Student: The target is a 2Fe-2S ferredoxin from Cyanobacteriota: MSEPASPSPGMPQRHLVMVCQNRSCLRSGSERVLEQFQQYSCPQRLISASGCMGQCGSGPMVRVFPEGIWYCRVRPQDVKDIVQQHLDQGQPIHRLLHPRFHPPQDAYSFPGHSS

The starting nanobody is: QVQLVESGGGLVQPGGSLRLSCAASGFSLSSYYVYYLGWFRQAPGQGLEAVAAIDTSDGELYYADSVKGRFTISRDNSKNTLYLQMNSLRAEDTAVYYCAALGLKDYSGLRFELYWGQGTLVTVSS

Here is the predicted structure of the unmutated complex.
């Protein structure tokens, strides 16, 4: 399929945001986190529930693609920052990064961003 | 190059059925490198809603509460096609339906790419 008369290749990066709804994350409030993200849903920001991410002890867990970012302990009030700074401007929210997947010893670098 | 092309939309009466198809080219939907396959929809004047998805790491299926019991997501590896079987359609199911795929871009396991199509319109109306 091609994009006839559709947005040009210079459009903002499209993202898929996965919000864990497994039992432990639900107990930490991830249902409200998902609801907050859904208010920002659009063709550039795909919001989906997900199952266990293997890290529900650090919940509510959120993953952002295509960057492959792991956010942990995400609260409903953090969602606006994620949308505005990360999804819209490409600036990951450092305070929410999961330390196992984004170790602070190399704090000046992140896994490569692909598009 | 990777493409996703949706088809199967159209006009249908309430209570009817449709099967949407999402044909993939340039990659295999059954590949180890595919993390997520999903259908989204956008009704007029509404935000985008995830309808159904497959998390390919464990095969777990997700359905929006509004469609549970009526819609079934599936894939046919021999045709490299993702499907959405929609039964017992209601007026509120009227929307443009999109398929999306998330895959690893290379063997590093650190680079992902999100693909999605232009959508197919489903209209549920008498």
């Amino acid at each position: 399929m091609s994009e006839p008369a559709s947005p040009s290749p210079g459009m903002p990066q499209r993202h898929l945001v996965m919000v864990c709804q497994n039992r432990s994350c639900l107990r930490s409030g991830s249902e409200r986190v998902l609801e907050q993200f859904q208010q920002y849903s659009c063709p550039q920001r795909l919001i989906s529930a997900s199952g266990c991410m293997g890290q529900c002890g650090s919940g509510p867990m959120v993953r952002v693609f295509p960057e492959g970012i792991w956010y942990c302990r995400v609260r409903p009030q953090d969602v606006k920052d994620i949308v505005q700074q990360h999804l819209d401007q490409g600036q990951p929210i450092h305070r929410l990064l999961h330390p196992r997947f984004h170790p602070p010893q190399d704090a000046y670098s992140f896994p490569g961003h692909s598009s | 190059q990777v493409q996703l092309v949706e088809s199967g939309g159209g006009l249908v009466q309430p209570g009817g059925s449709l099967r949407l198809s999402c044909a993939a080219s340039g990659f295999s939907l059954s590949s180890y490198y595919v993390y997520y396959l999903g259908w989204f929809r956008q009704a007029p004047g509404q935000g985008l809603e995830a309808v159904a998805a497959i998390d390919t790491s464990d095969g777990e299926l997700y359905y929006a509460d509004s469609v549970k019991g009526r819609f079934t997501i599936s894939r046919d590896n021999s045709k490299n096609t993702l499907y959405l079987q929609m039964n017992s359609l209601r007026a509120e199911d009227t929307a443009v339906y999109y398929c999306a795929a998330l895959g690893l871009k290379d063997y590093s396991g650190l680079r992902f790419e999100l693909y999605w199509g232009q959508g197919t319109l489903v209209t549920v109306s008498s």

Tutor: Every structure and outcome here is predicted, and none comes from measurement.

Student: Numbering sequentially along each chain, does changing the binder's serine 108 to glycine weaken or strengthen its grip?

Tutor: Neither, the predicted grip is essentially unchanged. The pose shifts, but neither residue makes lasting contact with the target from this spot in CDR3. The starting design remains the parent, the best so far, on which each trial builds.

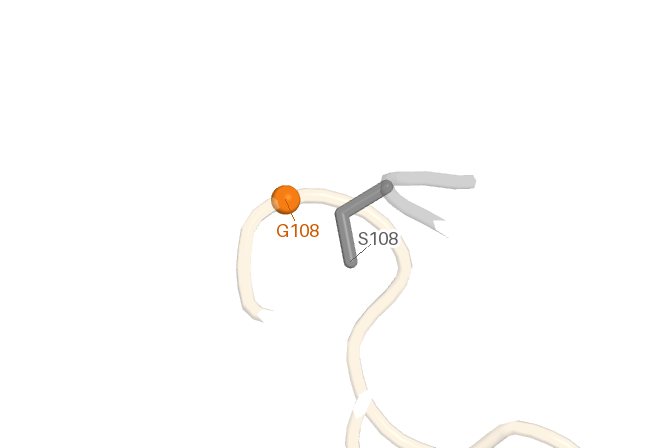
Serine 108 to glycine, with old in gray and new in orange; target residues would be blue, but none is near enough to draw. In every panel, a dashed line is a polar contact in that particular model; the description keeps to bonds found in a majority of the models.

Student: Is the interaction likely to be reinforced by leucine 102 to phenylalanine?

Tutor: No, it is predicted to be badly undermined. Leu102 in CDR3 rests against the target's Leu16 and Phe65, a hydrophobic patch on its strands. With phenylalanine, the binder cannot be placed reliably. The ring is also hydrophobic, so the trouble is probably its bulk and rigid shape.

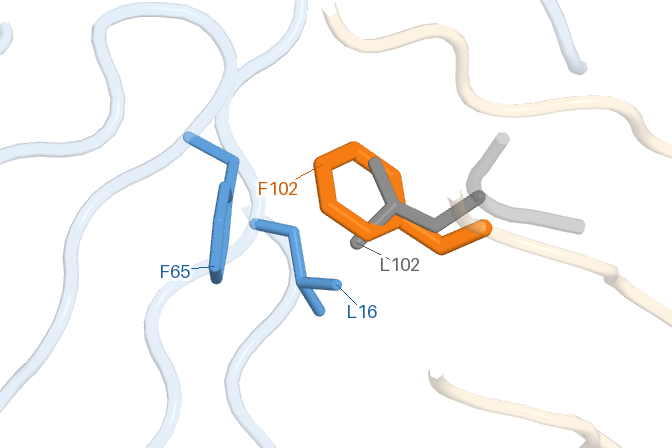
Leucine 102 to phenylalanine, beside the target's Leu16 and Phe65.

Student: What does arginine 111 to alanine do to the interaction?

Tutor: Nothing notable; the modelled interaction holds. The pose moves, but neither side chain at this CDR3 position engages the target steadily, so the parent stays.

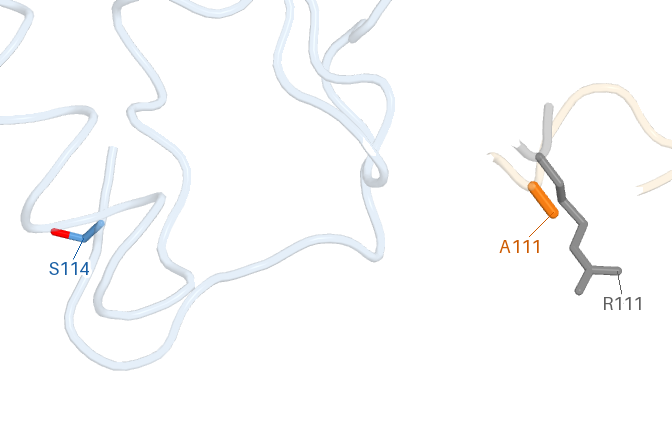
Arginine 111 to alanine, with the target's Ser114.

Student: Does arginine 111 to glutamate strengthen the binder's hold?

Tutor: No, predicted binding stays roughly where it was. Like arginine, glutamate finds no stable partner on the target. Since both removing and reversing the charge do little, it seems unimportant here.

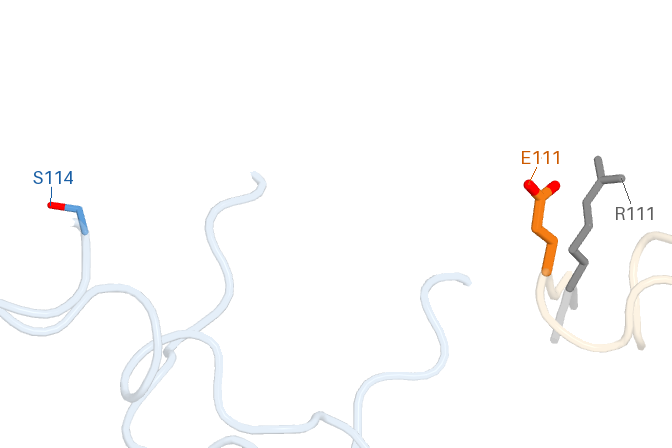
Arginine 111 to glutamate, with the target's Ser114.

Student: Does leucine 110 to arginine weaken or strengthen the grip?

Tutor: Neither, the computed grip is about the same. Leu110 in CDR3 only grazes the target's Glu67, as does arginine. Opposite charges could attract, but such a glancing contact apparently adds little.

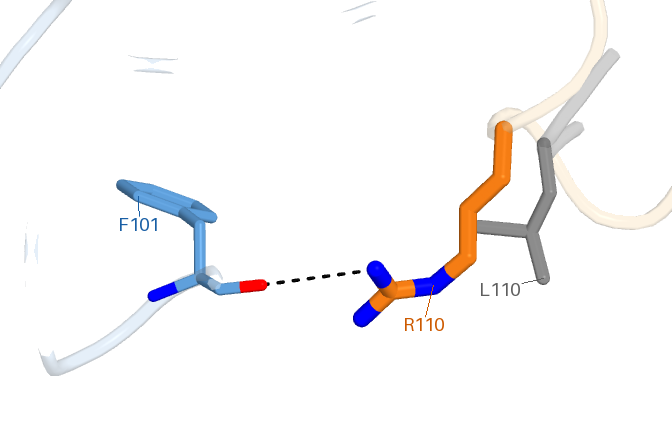
Leucine 110 to arginine, with the target's Phe101.

Student: Is tyrosine 36 to asparagine likely to reinforce the interaction?

Tutor: No, the prediction has it severely undermined. Tyr36 in CDR1 lies against the target's Leu16, Met18 and Ser48, and hydrogen bonds to that serine. Asparagine leaves no trustworthy pose. It can form hydrogen bonds, but is probably too short and polar to cover this strand surface.

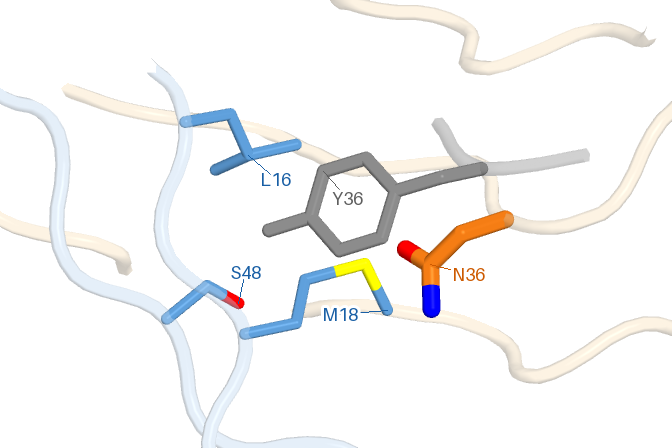
Tyrosine 36 to asparagine, with the target's Leu16, Met18 and Ser48.

Student: Say what tyrosine 36 to isoleucine does to the interaction.

Tutor: It greatly loosens the predicted interaction, and the binder's placement becomes uncertain. Isoleucine could suit the target's Leu16 and Met18 chemically, but it lacks both tyrosine's broad ring and a hydroxyl for Ser48. Hydrophobicity alone appears insufficient.

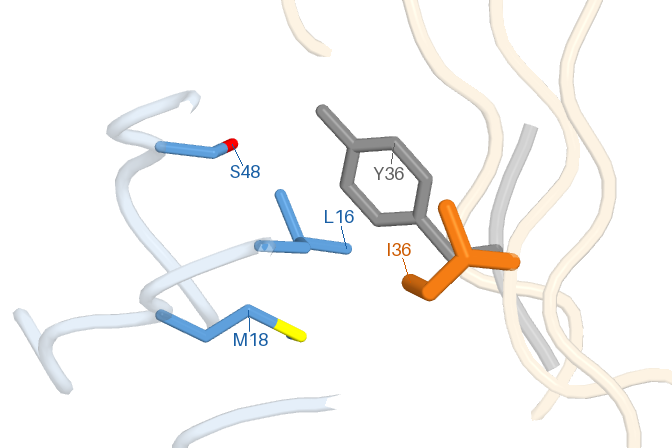
Tyrosine 36 to isoleucine, with the target's Leu16, Met18 and Ser48.

Student: Does tyrosine 36 to leucine strengthen the hold?

Tutor: No, binding is expected to get weaker. Leucine also gives up the ring and hydroxyl, and no dependable pose emerges. The loss is plain but smaller than with isoleucine, a difference the contacts do not explain.

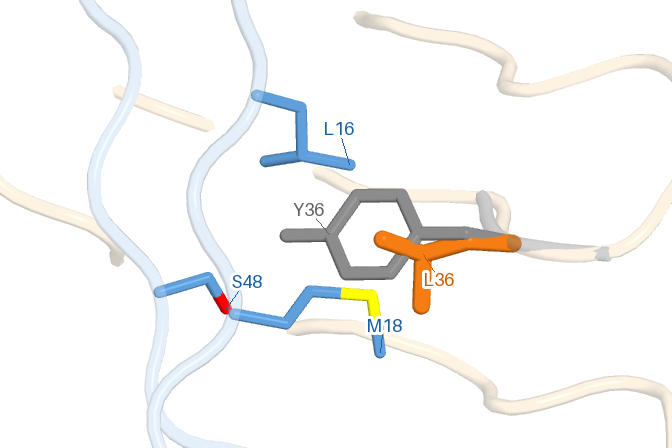
Tyrosine 36 to leucine, laid onto the parent's pose, with the target's Leu16, Met18 and Ser48.

Student: Is the grip weaker or stronger with tyrosine 36 to threonine?

Tutor: Far weaker in the prediction, with no convincing placement. Threonine has a hydroxyl, but carries it close to the backbone, so it probably cannot reach the target's Ser48 while covering Leu16 and Met18. The parent keeps Tyr36.

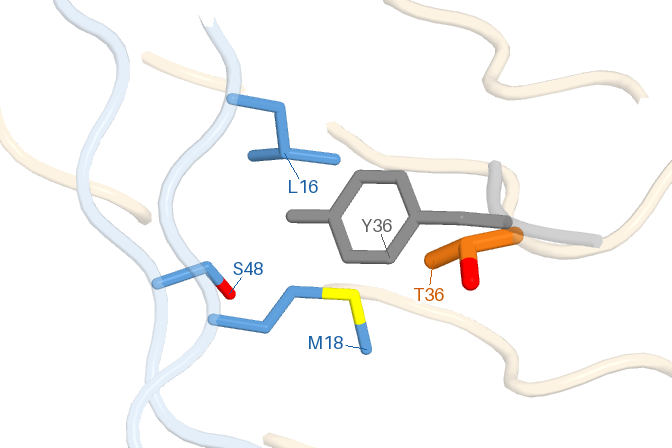
Tyrosine 36 to threonine, laid onto the parent's pose, with the target's Leu16, Met18 and Ser48.

Student: Is the interaction likely to be reinforced by threonine 56 to glycine?

Tutor: Yes, it is predicted to be reinforced, and this variant becomes the parent. Position 56 in CDR2 has no consistent target contact before or after, though elsewhere the binder's Gln118 gains a hydrogen bond to the target's Glu3. Glycine permits backbone shapes that threonine resists and may let the loop settle, but that is an inference.

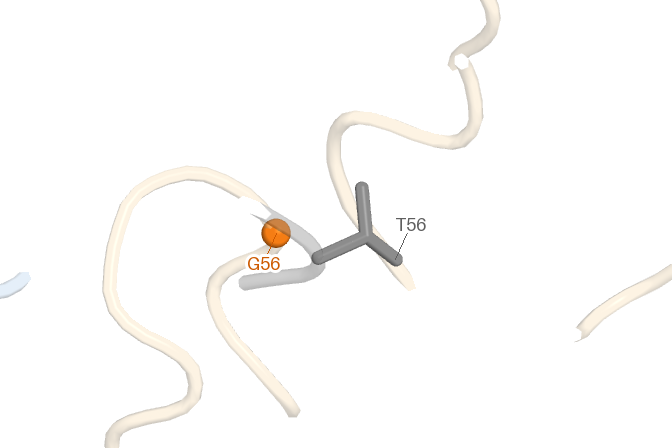
Threonine 56 to glycine, with no target residue near enough to draw.

Student: What do tyrosine 35 to glycine and leucine 102 to phenylalanine do together?

Tutor: They loosen the modelled interaction sharply, leaving the pose unresolved. Tyr35 in CDR1 has no regular target contact, whereas Leu102 meets the target's Leu16 and Phe65. Phenylalanine is damaging alone in the earlier trial and may account for this, but the glycine's share is unknown.

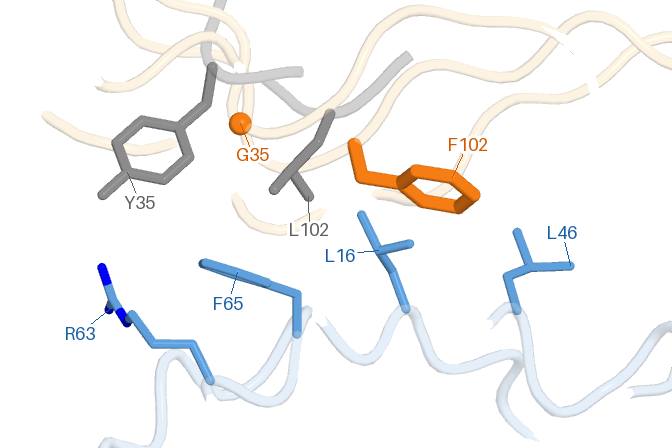
Tyrosine 35 to glycine and leucine 102 to phenylalanine, laid onto the parent's pose, with the target's Leu16, Leu46, Arg63 and Phe65.

Student: Does tyrosine 36 to alanine, with alanine 53 to glycine, strengthen the hold?

Tutor: No, predicted binding gets much weaker, and no reliable pose remains. Ala53 in CDR2 only brushes the target's Ser48, while Tyr36 supplies both packing and a hydrogen bond. Losing tyrosine is the likelier cause, though this trial does not separate the changes.

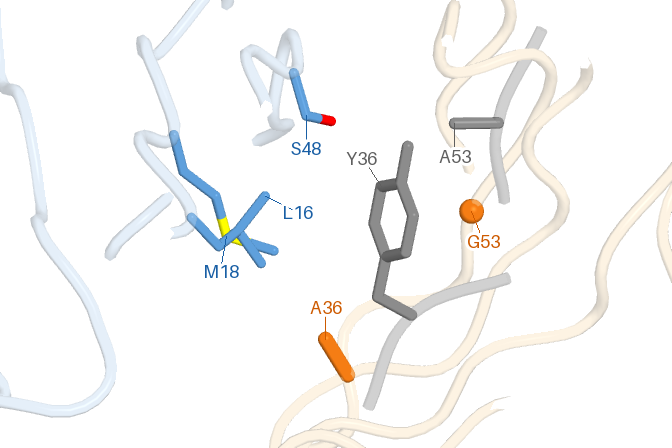
Tyrosine 36 to alanine and alanine 53 to glycine, with the target's Leu16, Met18 and Ser48.

Student: Does phenylalanine 112 to valine weaken or strengthen the grip?

Tutor: It weakens the computed grip greatly. Phe112 in CDR3 nestles against the target's Phe65, Pro66 and Gly68, where strand meets loop. With valine the binder has no credible placement, plausibly because a small branched side chain cannot span the surface that the flat ring covers.

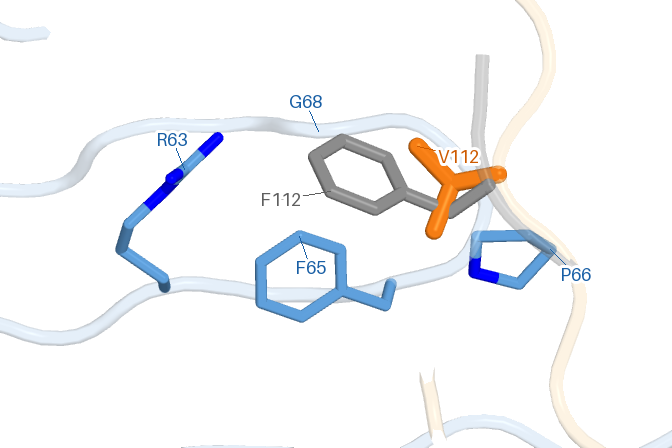
Phenylalanine 112 to valine, with the target's Arg63, Phe65, Pro66 and Gly68.

Student: Are valine 34 to proline and leucine 104 to arginine likely to reinforce the interaction?

Tutor: Yes, the predicted interaction is reinforced, and both join Gly56 in the new parent. Neither position 34 in CDR1 nor 104 in CDR3 holds a target contact, before or after. Elsewhere, the binder's Trp116 now meets the target's Pro43, while its Gln118 loses the hydrogen bond to Glu3. Proline may stiffen its loop and arginine may suit a solvent-facing spot, but neither can be credited alone.

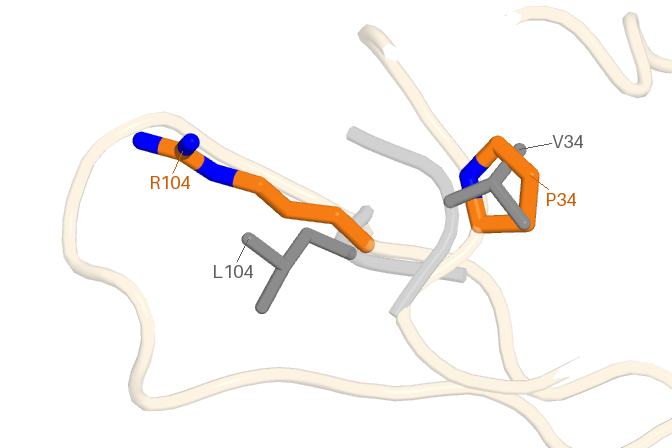
Valine 34 to proline and leucine 104 to arginine, with no target residue near enough to draw.

Student: Say what aspartate 58 to phenylalanine and leucine 102 to threonine do to the interaction.

Tutor: Nothing notable overall; the predicted interaction holds in a shifted pose. In CDR2, Phe58 reaches the target's Met53, where aspartate has no steady partner. Thr102 keeps contact with the target's Phe65 but trades Leu16 for Pro66.

The binder's Tyr36 leaves the target's Leu16 and Ser48, hydrogen bond included, for Phe65, while framework Phe40 picks up the target's Leu16 and Met18. Gains and losses may cancel, so threonine is not shown to be harmless alone. Neither change is carried forward.

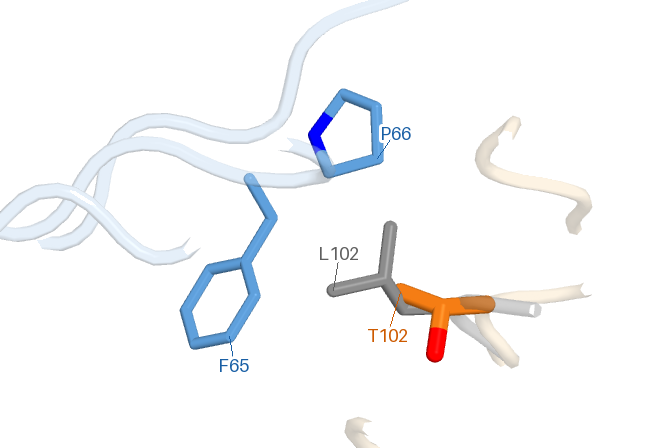
Leucine 102 to threonine, with the parent laid onto the new pose, beside the target's Phe65 and Pro66.

Student: Which design ranks best overall?

Tutor: The one carrying Pro34, Gly56 and Arg104. It is predicted to be far better than the start, with moderate confidence in its interface. Its sequence is: QVQLVESGGGLVQPGGSLRLSCAASGFSLSSYYPYYLGWFRQAPGQGLEAVAAIDGSDGELYYADSVKGRFTISRDNSKNTLYLQMNSLRAEDTAVYYCAALGRKDYSGLRFELYWGQGTLVTVSS

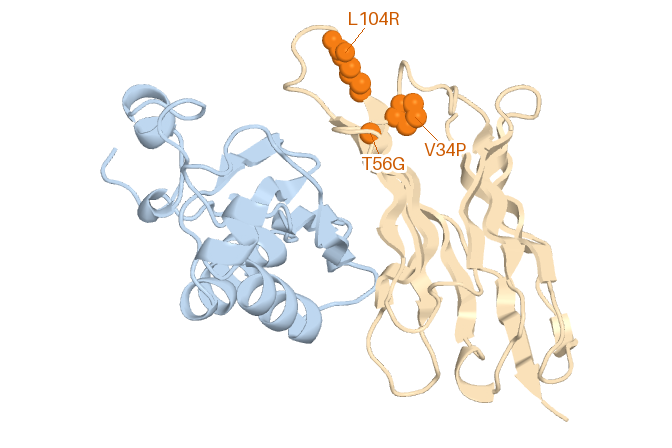
The whole complex, with the target pale blue, the binder pale orange and the side chains that differ from the start as orange spheres.

Student: What does this target want from a binder?

Tutor: The predictions favor well-fitted hydrophobic cover for its strands. That means tyrosine at binder position 36, covering the target's Leu16 and Met18 and bonding to Ser48; a modestly sized residue such as leucine at 102, against Leu16 and Phe65; and phenylalanine at 112, over Phe65, Pro66 and Gly68.

Other modelled contacts surround these, though no trial changes them directly. The binder's Leu114 and Trp116 both meet the target's Arg14 and Leu46, and its Phe40 also meets Leu46. Its Ala50 and Tyr62 lie against the target's Ser48 and Ala49 respectively, and its Leu48 makes a backbone hydrogen bond to the target's Ser41.

The predictions argue against smaller, nonaromatic residues at 36 or 112 and a bulky ring at 102, and show little return from changing charge at 110 or 111. They favor keeping the central contacts, with glycine at 56 and the pairing of Pro34 and Arg104 in the loops around them.